# Fitting a nanobody to the tip of a helix

A histidine sits in the first turn of a helix in fructose-like phosphotransferase enzyme IIB component 2, from Bacillota. Around it lie a cysteine-bearing loop and several hydrophobic side chains, and together they formed the site for a series of nanobody variants. All structures and binding outcomes here were predicted by a model rather than measured.

Target sequence: MNIIAVTSCATGIAHTYMAATAIKKACRKKGYTCKVEMQGALGIEHELCVKDIEEADMIIFANDVGVLKSQRFEGYEDKIKHTNPHKVVKDPNSIFE

Starting nanobody: QVQLVESGGGLVQAGGSLRLSCAASGSDFEFEAMGWYRQAPGKQRELVAAIDDNGDTFYGDFVKGRFTISRGNAKNTVYLQMNSLSVEDTAVYYCAATQKDKDKAILTYWGQGTQVTVSS

Co-folded model of the target and the binder:
């Protein structure tokens, strides 16, 4: 199962990276492939490409601010699960519920 | 006008320690997060450490417990204690501070950078 995610938290640089780490760890425990884009102080890090989005079985938006370049995800709304960085850090398995 | 000023950089022998400081001026509010990034020649800028207003911290994988970020007693002041330095830590270190703007985007302020050089 191919999982991709975007993390973005304005209240703390740390939570953008913590949420990304939590998602990667939860996916690894399930044996899923996982690629996480982080949006923070440097803008976009590990940017998802068109191929990543096309091949994804599930897309996670873990954000409490707007997602940059959100146009890339138009047409994939049925695959998108919305959550926030704090919930993901506290309960990483919630991304699969 | 917000300005971030770094200090504490310099030349140090491998295995040594440095303490970087960053203070913000021109702000009436506390930033929601502050942190340190670094950029070595020919490489992309990368996160070293970050701390938010709750005291939650995050470190880049390469830090491996050698560095500690902390807030100072003064408003909008952070420190980076760097121990067990190696030549691979040679870079310009940048202070960063963030807040959420009214459009729910991340607003980031950067310092001018301070050079850290580790000699073998």
């Amino acid at each position: 199962m191919n999982i991709i995610a975007v993390t973005s938290c304005a209240t703390g640089i740390a939570h953008t990276y913590m949420a990304a780490t939590a998602i990667k760890k939860a996916c690894r425990k399930k044996g899923y492939t996982c690629k996480v884009e982080m949006q923070g102080a440097l803008g976009i890090e590990h940017e998802l490409c068109v191929k990543d989005i096309e091949e994804a079985d599930m897309i996670i938006f873990a954000n409490d601010v707007g997602v940059l370049k959100s146009q890339r995800f138009e047409g994939y709304e049925d695959k998108i699960k919305h959550t926030n960085p704090h919930k993901v850090v506290k309960d990483p398995n919630s991304i699969f519920e | 006008q917000v300005q971030l000023v770094e200090s504490g950089g310099g030349l140090v022998q491998a295995g040594g320690s440095l303490r970087l400081s960053c203070a913000a001026s021109g702000s009436d509010f506390e930033f929601e997060a502050m942190g340190w990034y670094r950029q070595a020649p020919g490489k992309q800028r990368e996160l070293v450490a970050a701390i938010d207003d709750n005291g939650d911290t995050f470190y880049g994988d390469f830090v491996k417990g050698r560095f500690t970020i902390s807030r100072g007693n003064a408003k909008n002041t952070v420190y980076l204690q760097m121990n067990s330095l190696s030549v691979e830590d040679t870079a310009v270190y940048y202070c960063a501070a963030t807040q959420k703007d009214k459009d729910k985007a991340i607003l980031t302020y950067w310092g001018q950078g301070t050079q850290v050089t580790v000699s073998s």

Numbering runs sequentially along each chain and follows no antibody scheme. Every mutation was made in the nanobody, and each variant was built on and compared with the current lead, the best design up to that point.

## CDR2 and CDR1 beside the helix

Thr57Pro changed a CDR2 residue that only grazed the target's Met18. The result was a predicted gain, and the variant became the current lead. Proline stayed just as peripheral, but nanobody Thr98 now packed against target Gly12 and nanobody Ile106 against target Cys9, while nanobody Ala33 eased off target Ile13. Proline's restricted backbone may have adjusted how the binder sat.

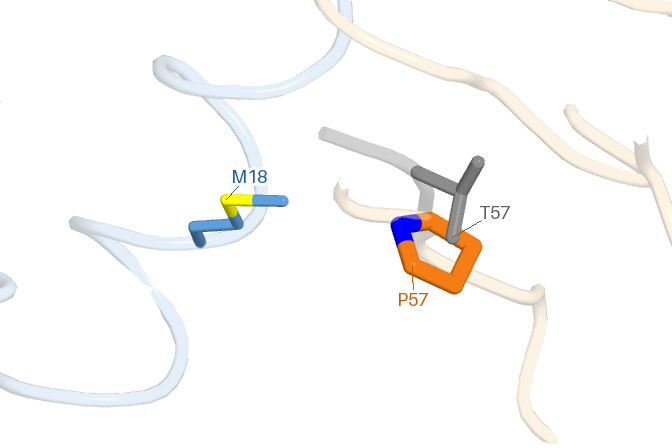
Thr57Pro beside target Met18, with the old side chain in gray, the new one in orange and the target in blue. Dashes in these pictures mark polar contacts in a single prediction; only those that persist from model to model count as bonds in the text.

Ala33Ser came with Asn54Asp. In CDR1, Ala33 had brushed target Thr11, Ile13 and Ala14, while Asn54 in CDR2 had no lasting contact. The pair was predicted to stabilize the complex, and both were kept. Ser33 rested against target Gly12 and Ile13 and hydrogen-bonded to the Ile13 backbone, and Asp54 just reached target His15. Nanobody Asp52 also gained packing on target Gly12 and Ala14 and a bond to the Ala14 backbone. A helix's first turn exposes amide groups, which probably suited a small hydroxyl, though neither mutation was tested alone.

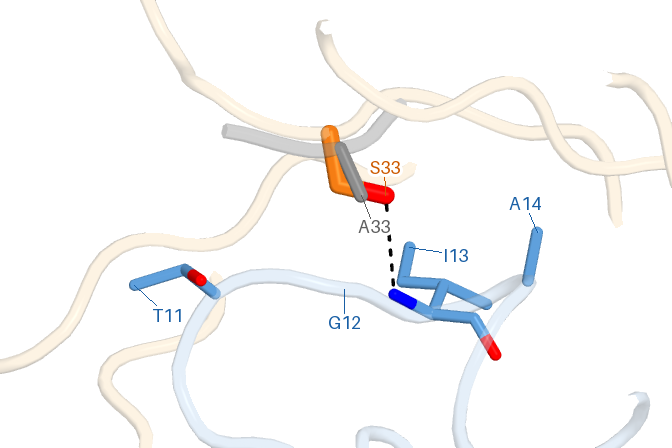
Ala33Ser with target Thr11, Gly12, Ile13 and Ala14.

## The base of CDR3

Ala96Gly removed a methyl group that lightly touched target Ile13. This brought a predicted loss, so alanine stayed. Glycine made no steady contact, and although nanobody Thr98 picked up target Ala41, the hydrogen bond from framework Tyr37 to target Tyr17 disappeared. A more flexible strand may have supported the binding face less well.

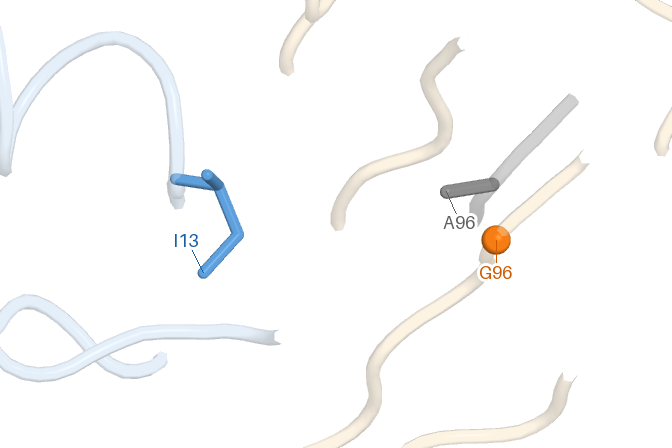
Ala96Gly next to target Ile13.

## Around the helix's first turn

Asp52Asn and Phe58Trp altered CDR2 together. Asp52 had packed against target Gly12, Ala14 and His15, hydrogen-bonding to the backbone from Ile13 to His15 and to the histidine side chain. Phe58 had lain across target Ala14, Tyr17 and Met18. The predicted loss was large, and the variant was dropped. It could not be placed reliably on the target, and either the missing charge or the larger ring could have been responsible.

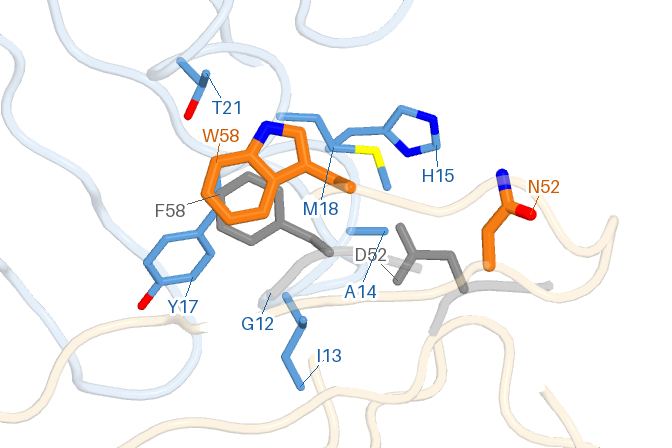
Asp52Asn and Phe58Trp with target Gly12 through His15, Tyr17 and Met18.

Gly35Phe and Asp52Tyr put rings in place of a CDR1 glycine that skimmed target Ile13 and the aspartate bonded to the helix tip. Together they were predicted to destabilize the complex severely, leaving the current lead unchanged. No convincing binding arrangement emerged. Crowding was plausible at either position, and tyrosine could hardly have reproduced the carboxylate's bonds.

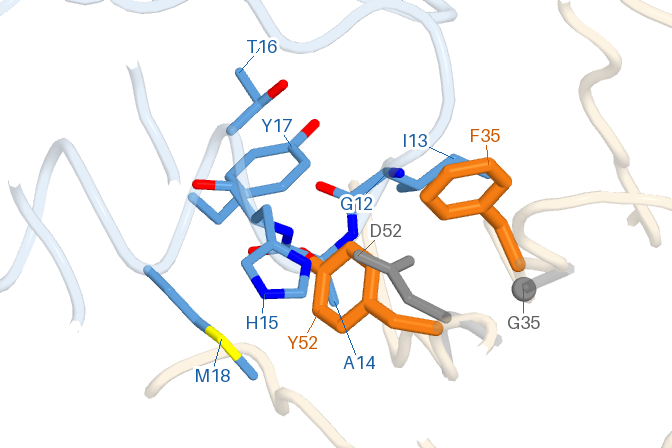
Gly35Phe and Asp52Tyr, overlaid on the current lead's pose, with target Gly12 through Met18.

Next came Ala50Trp with Gln99Tyr. Ala50 in CDR2 had nestled against target Ile13 and Ala14, whereas Gln99 in CDR3 scarcely met target Ala10. A large predicted loss followed, and neither was retained. There were no dependable contacts to inspect, but tryptophan may have been too big for the space alanine filled.

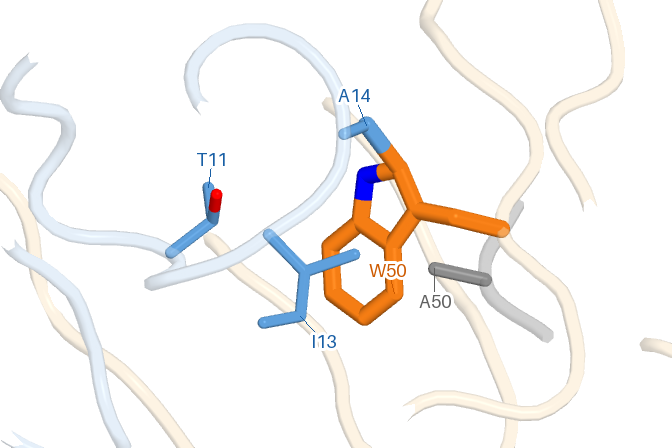
Ala50Trp facing target Thr11, Ile13 and Ala14.

Asp52Lys, made alone, reversed the charge facing target His15 and the neighboring backbone. It was predicted to destabilize the complex strongly and was set aside. The model found no trustworthy placement. The start of a helix carries a partial positive charge and offers hydrogen-bond donors, so a long, positive donor was probably a poor partner.

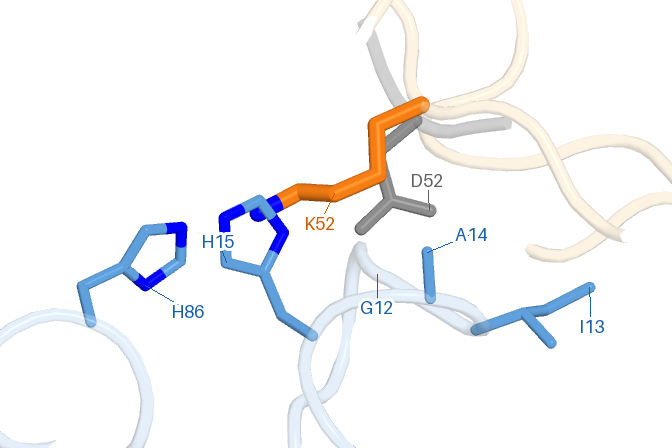
Asp52Lys, overlaid on the current lead's pose, with target Gly12 through His15 and His86.

## From the target's loops back to the helix

Lys100Leu and Ala105Thr both fell in CDR3, where Lys100 had leaned on target Ala10 and Thr11 and Ala105 had grazed target Val65. The variant showed a predicted loss and went no further. The nanobody docked differently, with Leu100 against target Val89 and Thr105 lacking a steady partner. With the whole pose changed, the contacts could not separate the two effects.

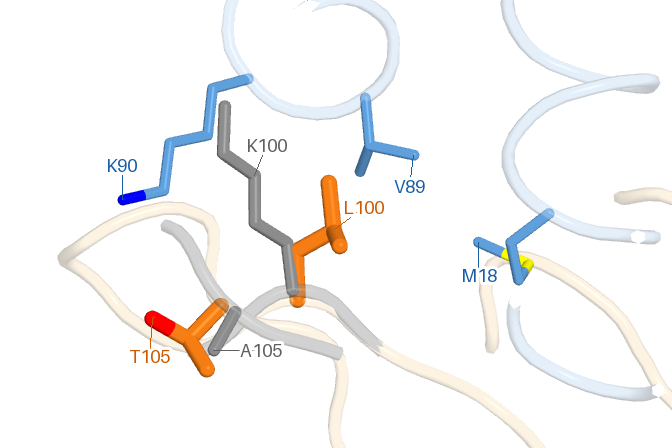
Lys100Leu and Ala105Thr with target Met18, Val89 and Lys90, the earlier binder overlaid on the variant's pose.

Met34Thr, at a CDR1 residue in glancing contact with target Ile13, was paired with Ala50Trp, at the alanine against target Ile13 and Ala14. The current lead held, as the predicted loss was large. Binding geometry was unresolved. Both variants carrying Trp50 had now fared badly, which pointed toward its bulk without isolating it.

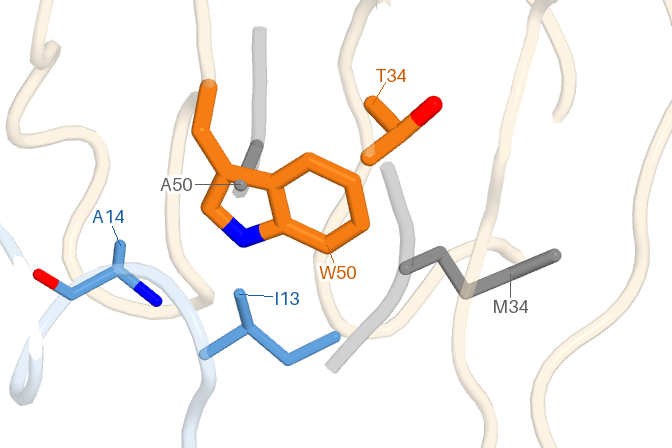
Met34Thr and Ala50Trp near target Ile13 and Ala14.

Thr98Arg and Lys100Asp rearranged charge in CDR3. Thr98 had sat against target Ile13, and Lys100 against target Ala10 and Thr11. These mutations were predicted to destabilize the complex greatly and were discarded. No reliable pose remained. Arginine may have fitted poorly beside the isoleucine, and aspartate lacks lysine's long stretch of hydrocarbon for packing.

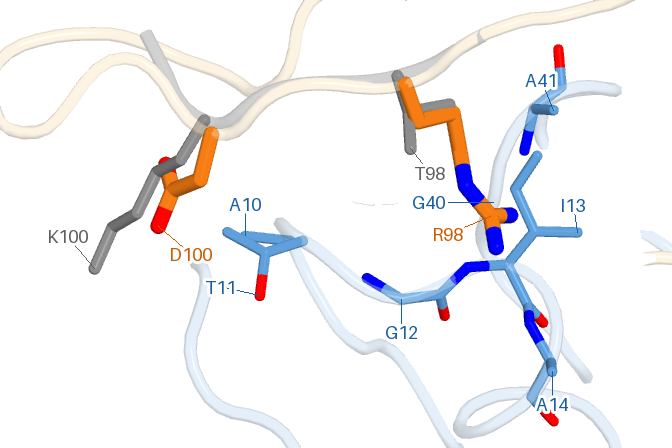
Thr98Arg and Lys100Asp, overlaid on the current lead's pose, with target Ala10 through Ala14, Gly40 and Ala41.

Ser33Arg and Asp52Tyr replaced side chains that had both hydrogen-bonded to the backbone of target Ile13. The outcome was a large predicted loss, so serine and aspartate remained. The model could not settle the variant on the target, perhaps because such large groups blocked a close approach to the helix tip.

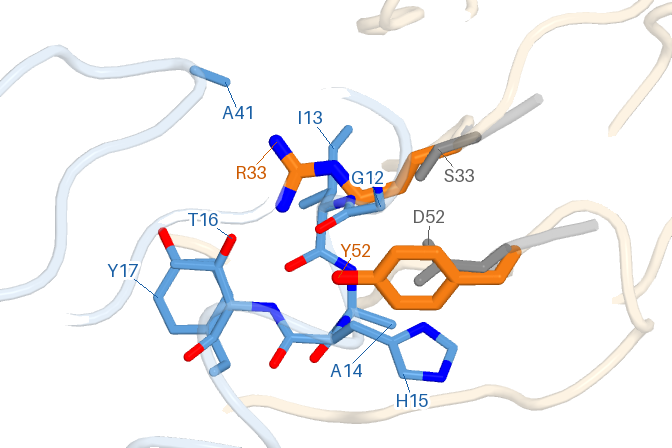
Ser33Arg and Asp52Tyr, overlaid on the current lead's pose, with target Gly12 through Tyr17 and Ala41.

## The rim of the interface

Pro57Glu and Lys104Ser changed a CDR2 residue that brushed target Met18 and a CDR3 residue that brushed target Val65 and Gly66. A predicted gain made this variant the current lead. Glu57 lightly touched target Ala14 and Met18, Ser104 kept lysine's faint contacts, and nanobody Asp56 now packed against target Met18. These small shifts explained little. The more negative charge or a freer CDR2 backbone might have helped, but neither mutation could be credited alone.

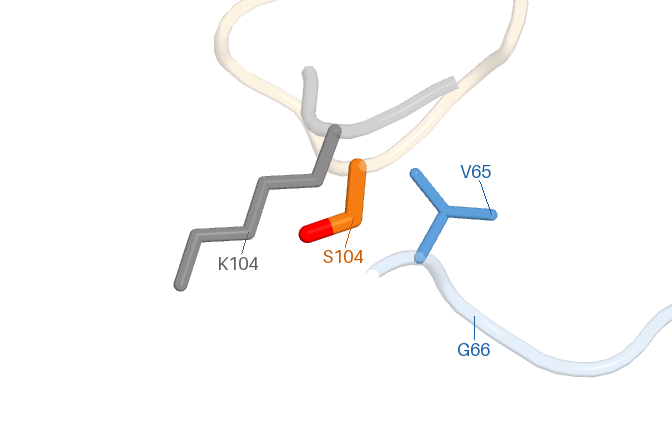
Lys104Ser beside target Val65 and Gly66.

## The helix tip and its flank

Asp52Asn, this time alone, put a neutral amide in place of the carboxylate bonded to target His15 and the first-turn backbone. It was predicted to destabilize the complex sharply and was not kept. Asn52 still bonded to the target's Ile13 and Ala14 backbone and His15 side chain, and framework Tyr37 gained contact with target Ile13. However, the bond to the His15 backbone and the packing on Ala14 were gone. Since the two side chains are nearly the same size, the site probably favored a charged group that accepts hydrogen bonds at both oxygens.

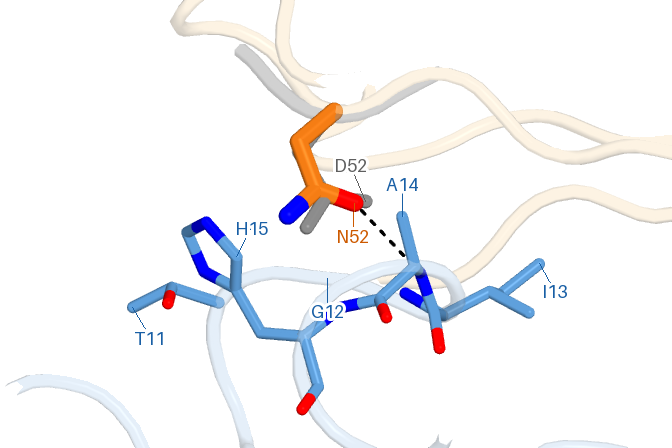
Asp52Asn with target Thr11 through His15.

Phe58Ala and Ile106Ala shortened hydrophobic side chains. Phe58 had covered target Ala14, Tyr17 and Met18, and Ile106 in CDR3 had spanned target Ala10 and Val65. A large predicted loss ruled the pair out. Ala58 reached only target Ala14, and Ala106 only target Ala10. Framework Tyr37 lost its bond to target Tyr17 and its packing on Ala41, and nanobody Ser33 slipped off target Gly12, though nanobody Thr98 gained target Thr11. Burying less hydrophobic surface likely loosened the wider interface.

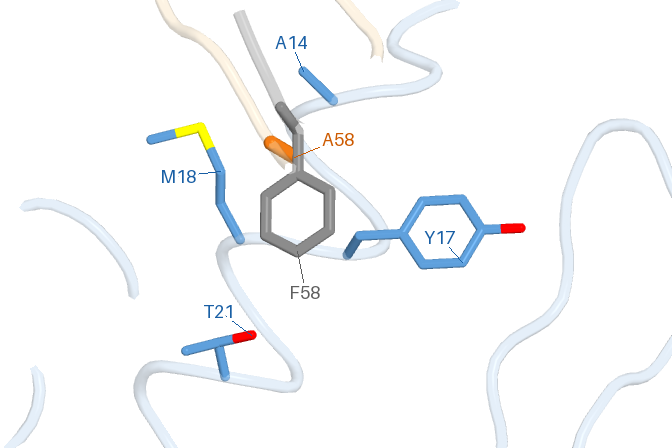
Phe58Ala with target Ala14, Tyr17, Met18 and Thr21.

Ser33Ile replaced the serine that lay against target Gly12 and Ile13 and bonded to the latter's backbone. On its own it produced a large predicted loss, and the current lead stood. No credible pose was found. Alanine had been tolerated here without a hydroxyl, so isoleucine's branched bulk was probably the greater problem.

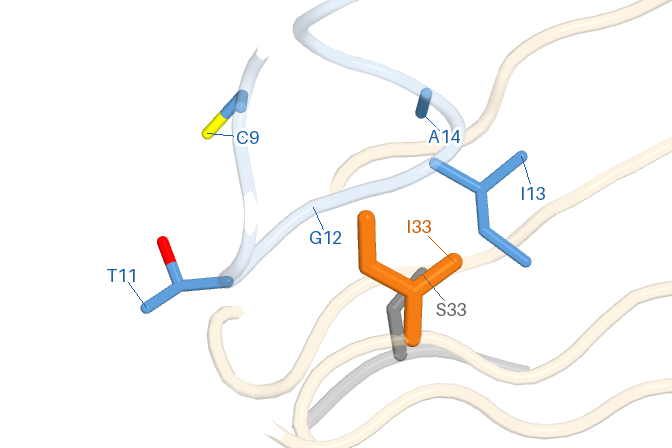
Ser33Ile, overlaid on the current lead's pose, with target Cys9 and Thr11 through Ala14.

Asp52Lys and Phe58Asp changed both the aspartate at the helix tip and the ring over target Ala14, Tyr17 and Met18. The combination was predicted to destabilize the complex heavily and was rejected. Its placement was too uncertain to give contacts. Lys52 alone had already caused a large predicted loss, so any added cost of a charge on the hydrophobic flank remained unknown.

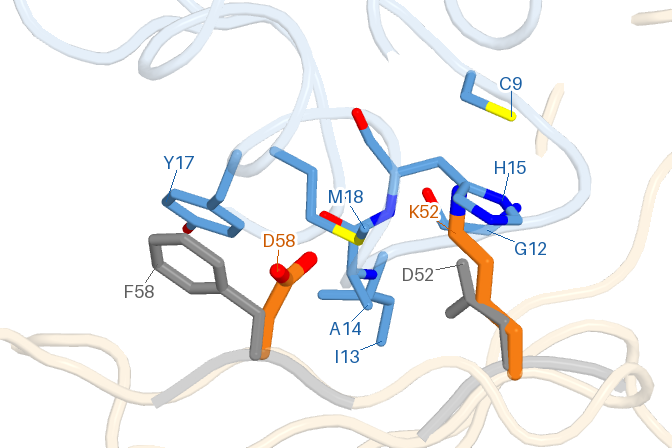
Asp52Lys and Phe58Asp, overlaid on the current lead's pose, with target Gly12 through His15, Tyr17 and Met18.

## The whole interface

The best design was the Pro57Glu and Lys104Ser variant, which differed from the start by Ala33Ser, Asn54Asp, Thr57Glu and Lys104Ser. Its predicted gain over the start was large, and its interface was modelled with moderate confidence.

Final nanobody: QVQLVESGGGLVQAGGSLRLSCAASGSDFEFESMGWYRQAPGKQRELVAAIDDDGDEFYGDFVKGRFTISRGNAKNTVYLQMNSLSVEDTAVYYCAATQKDKDSAILTYWGQGTQVTVSS

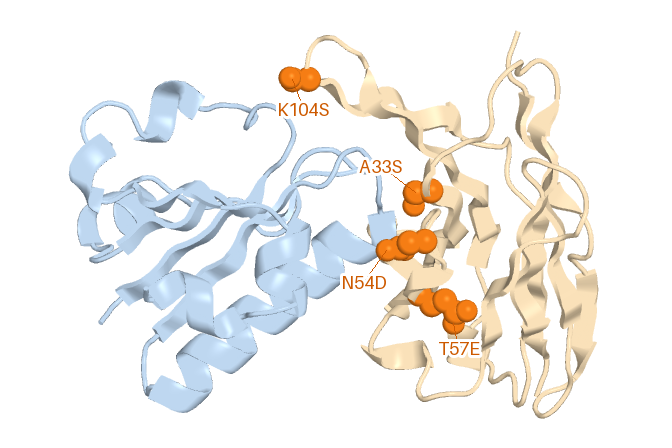
The final complex, with the target in pale blue, the nanobody in pale orange and side chains that differ from the start as orange spheres.

Above all, the predictions favored short polar side chains at the target's helix tip. Nanobody position 52 called for aspartate, with even asparagine falling far short, and position 33 for a small residue such as serine. Nanobody Asp54 and Asp56 added hydrogen bonds to target His15 in the final model.

Around that center, the predictions favored hydrophobic cover, with nanobody Phe58 along the helix and Ile106 between target Ala10 and Val65, although these were only shortened together. Framework Tyr37, Arg45, Leu47 and Trp110, never varied, covered target Tyr17, Ala41 and Leu42. Near target Ile13, the preferred designs kept the nanobody's compact Gly35, Ala50, Ala96 and Thr98, while rim positions 57 and 104 had room for change. The changes to avoid, by these predictions, were removing or reversing the charge at 52, crowding the helix's first turn, putting glycine at 96 and stripping away the flanking hydrophobic side chains.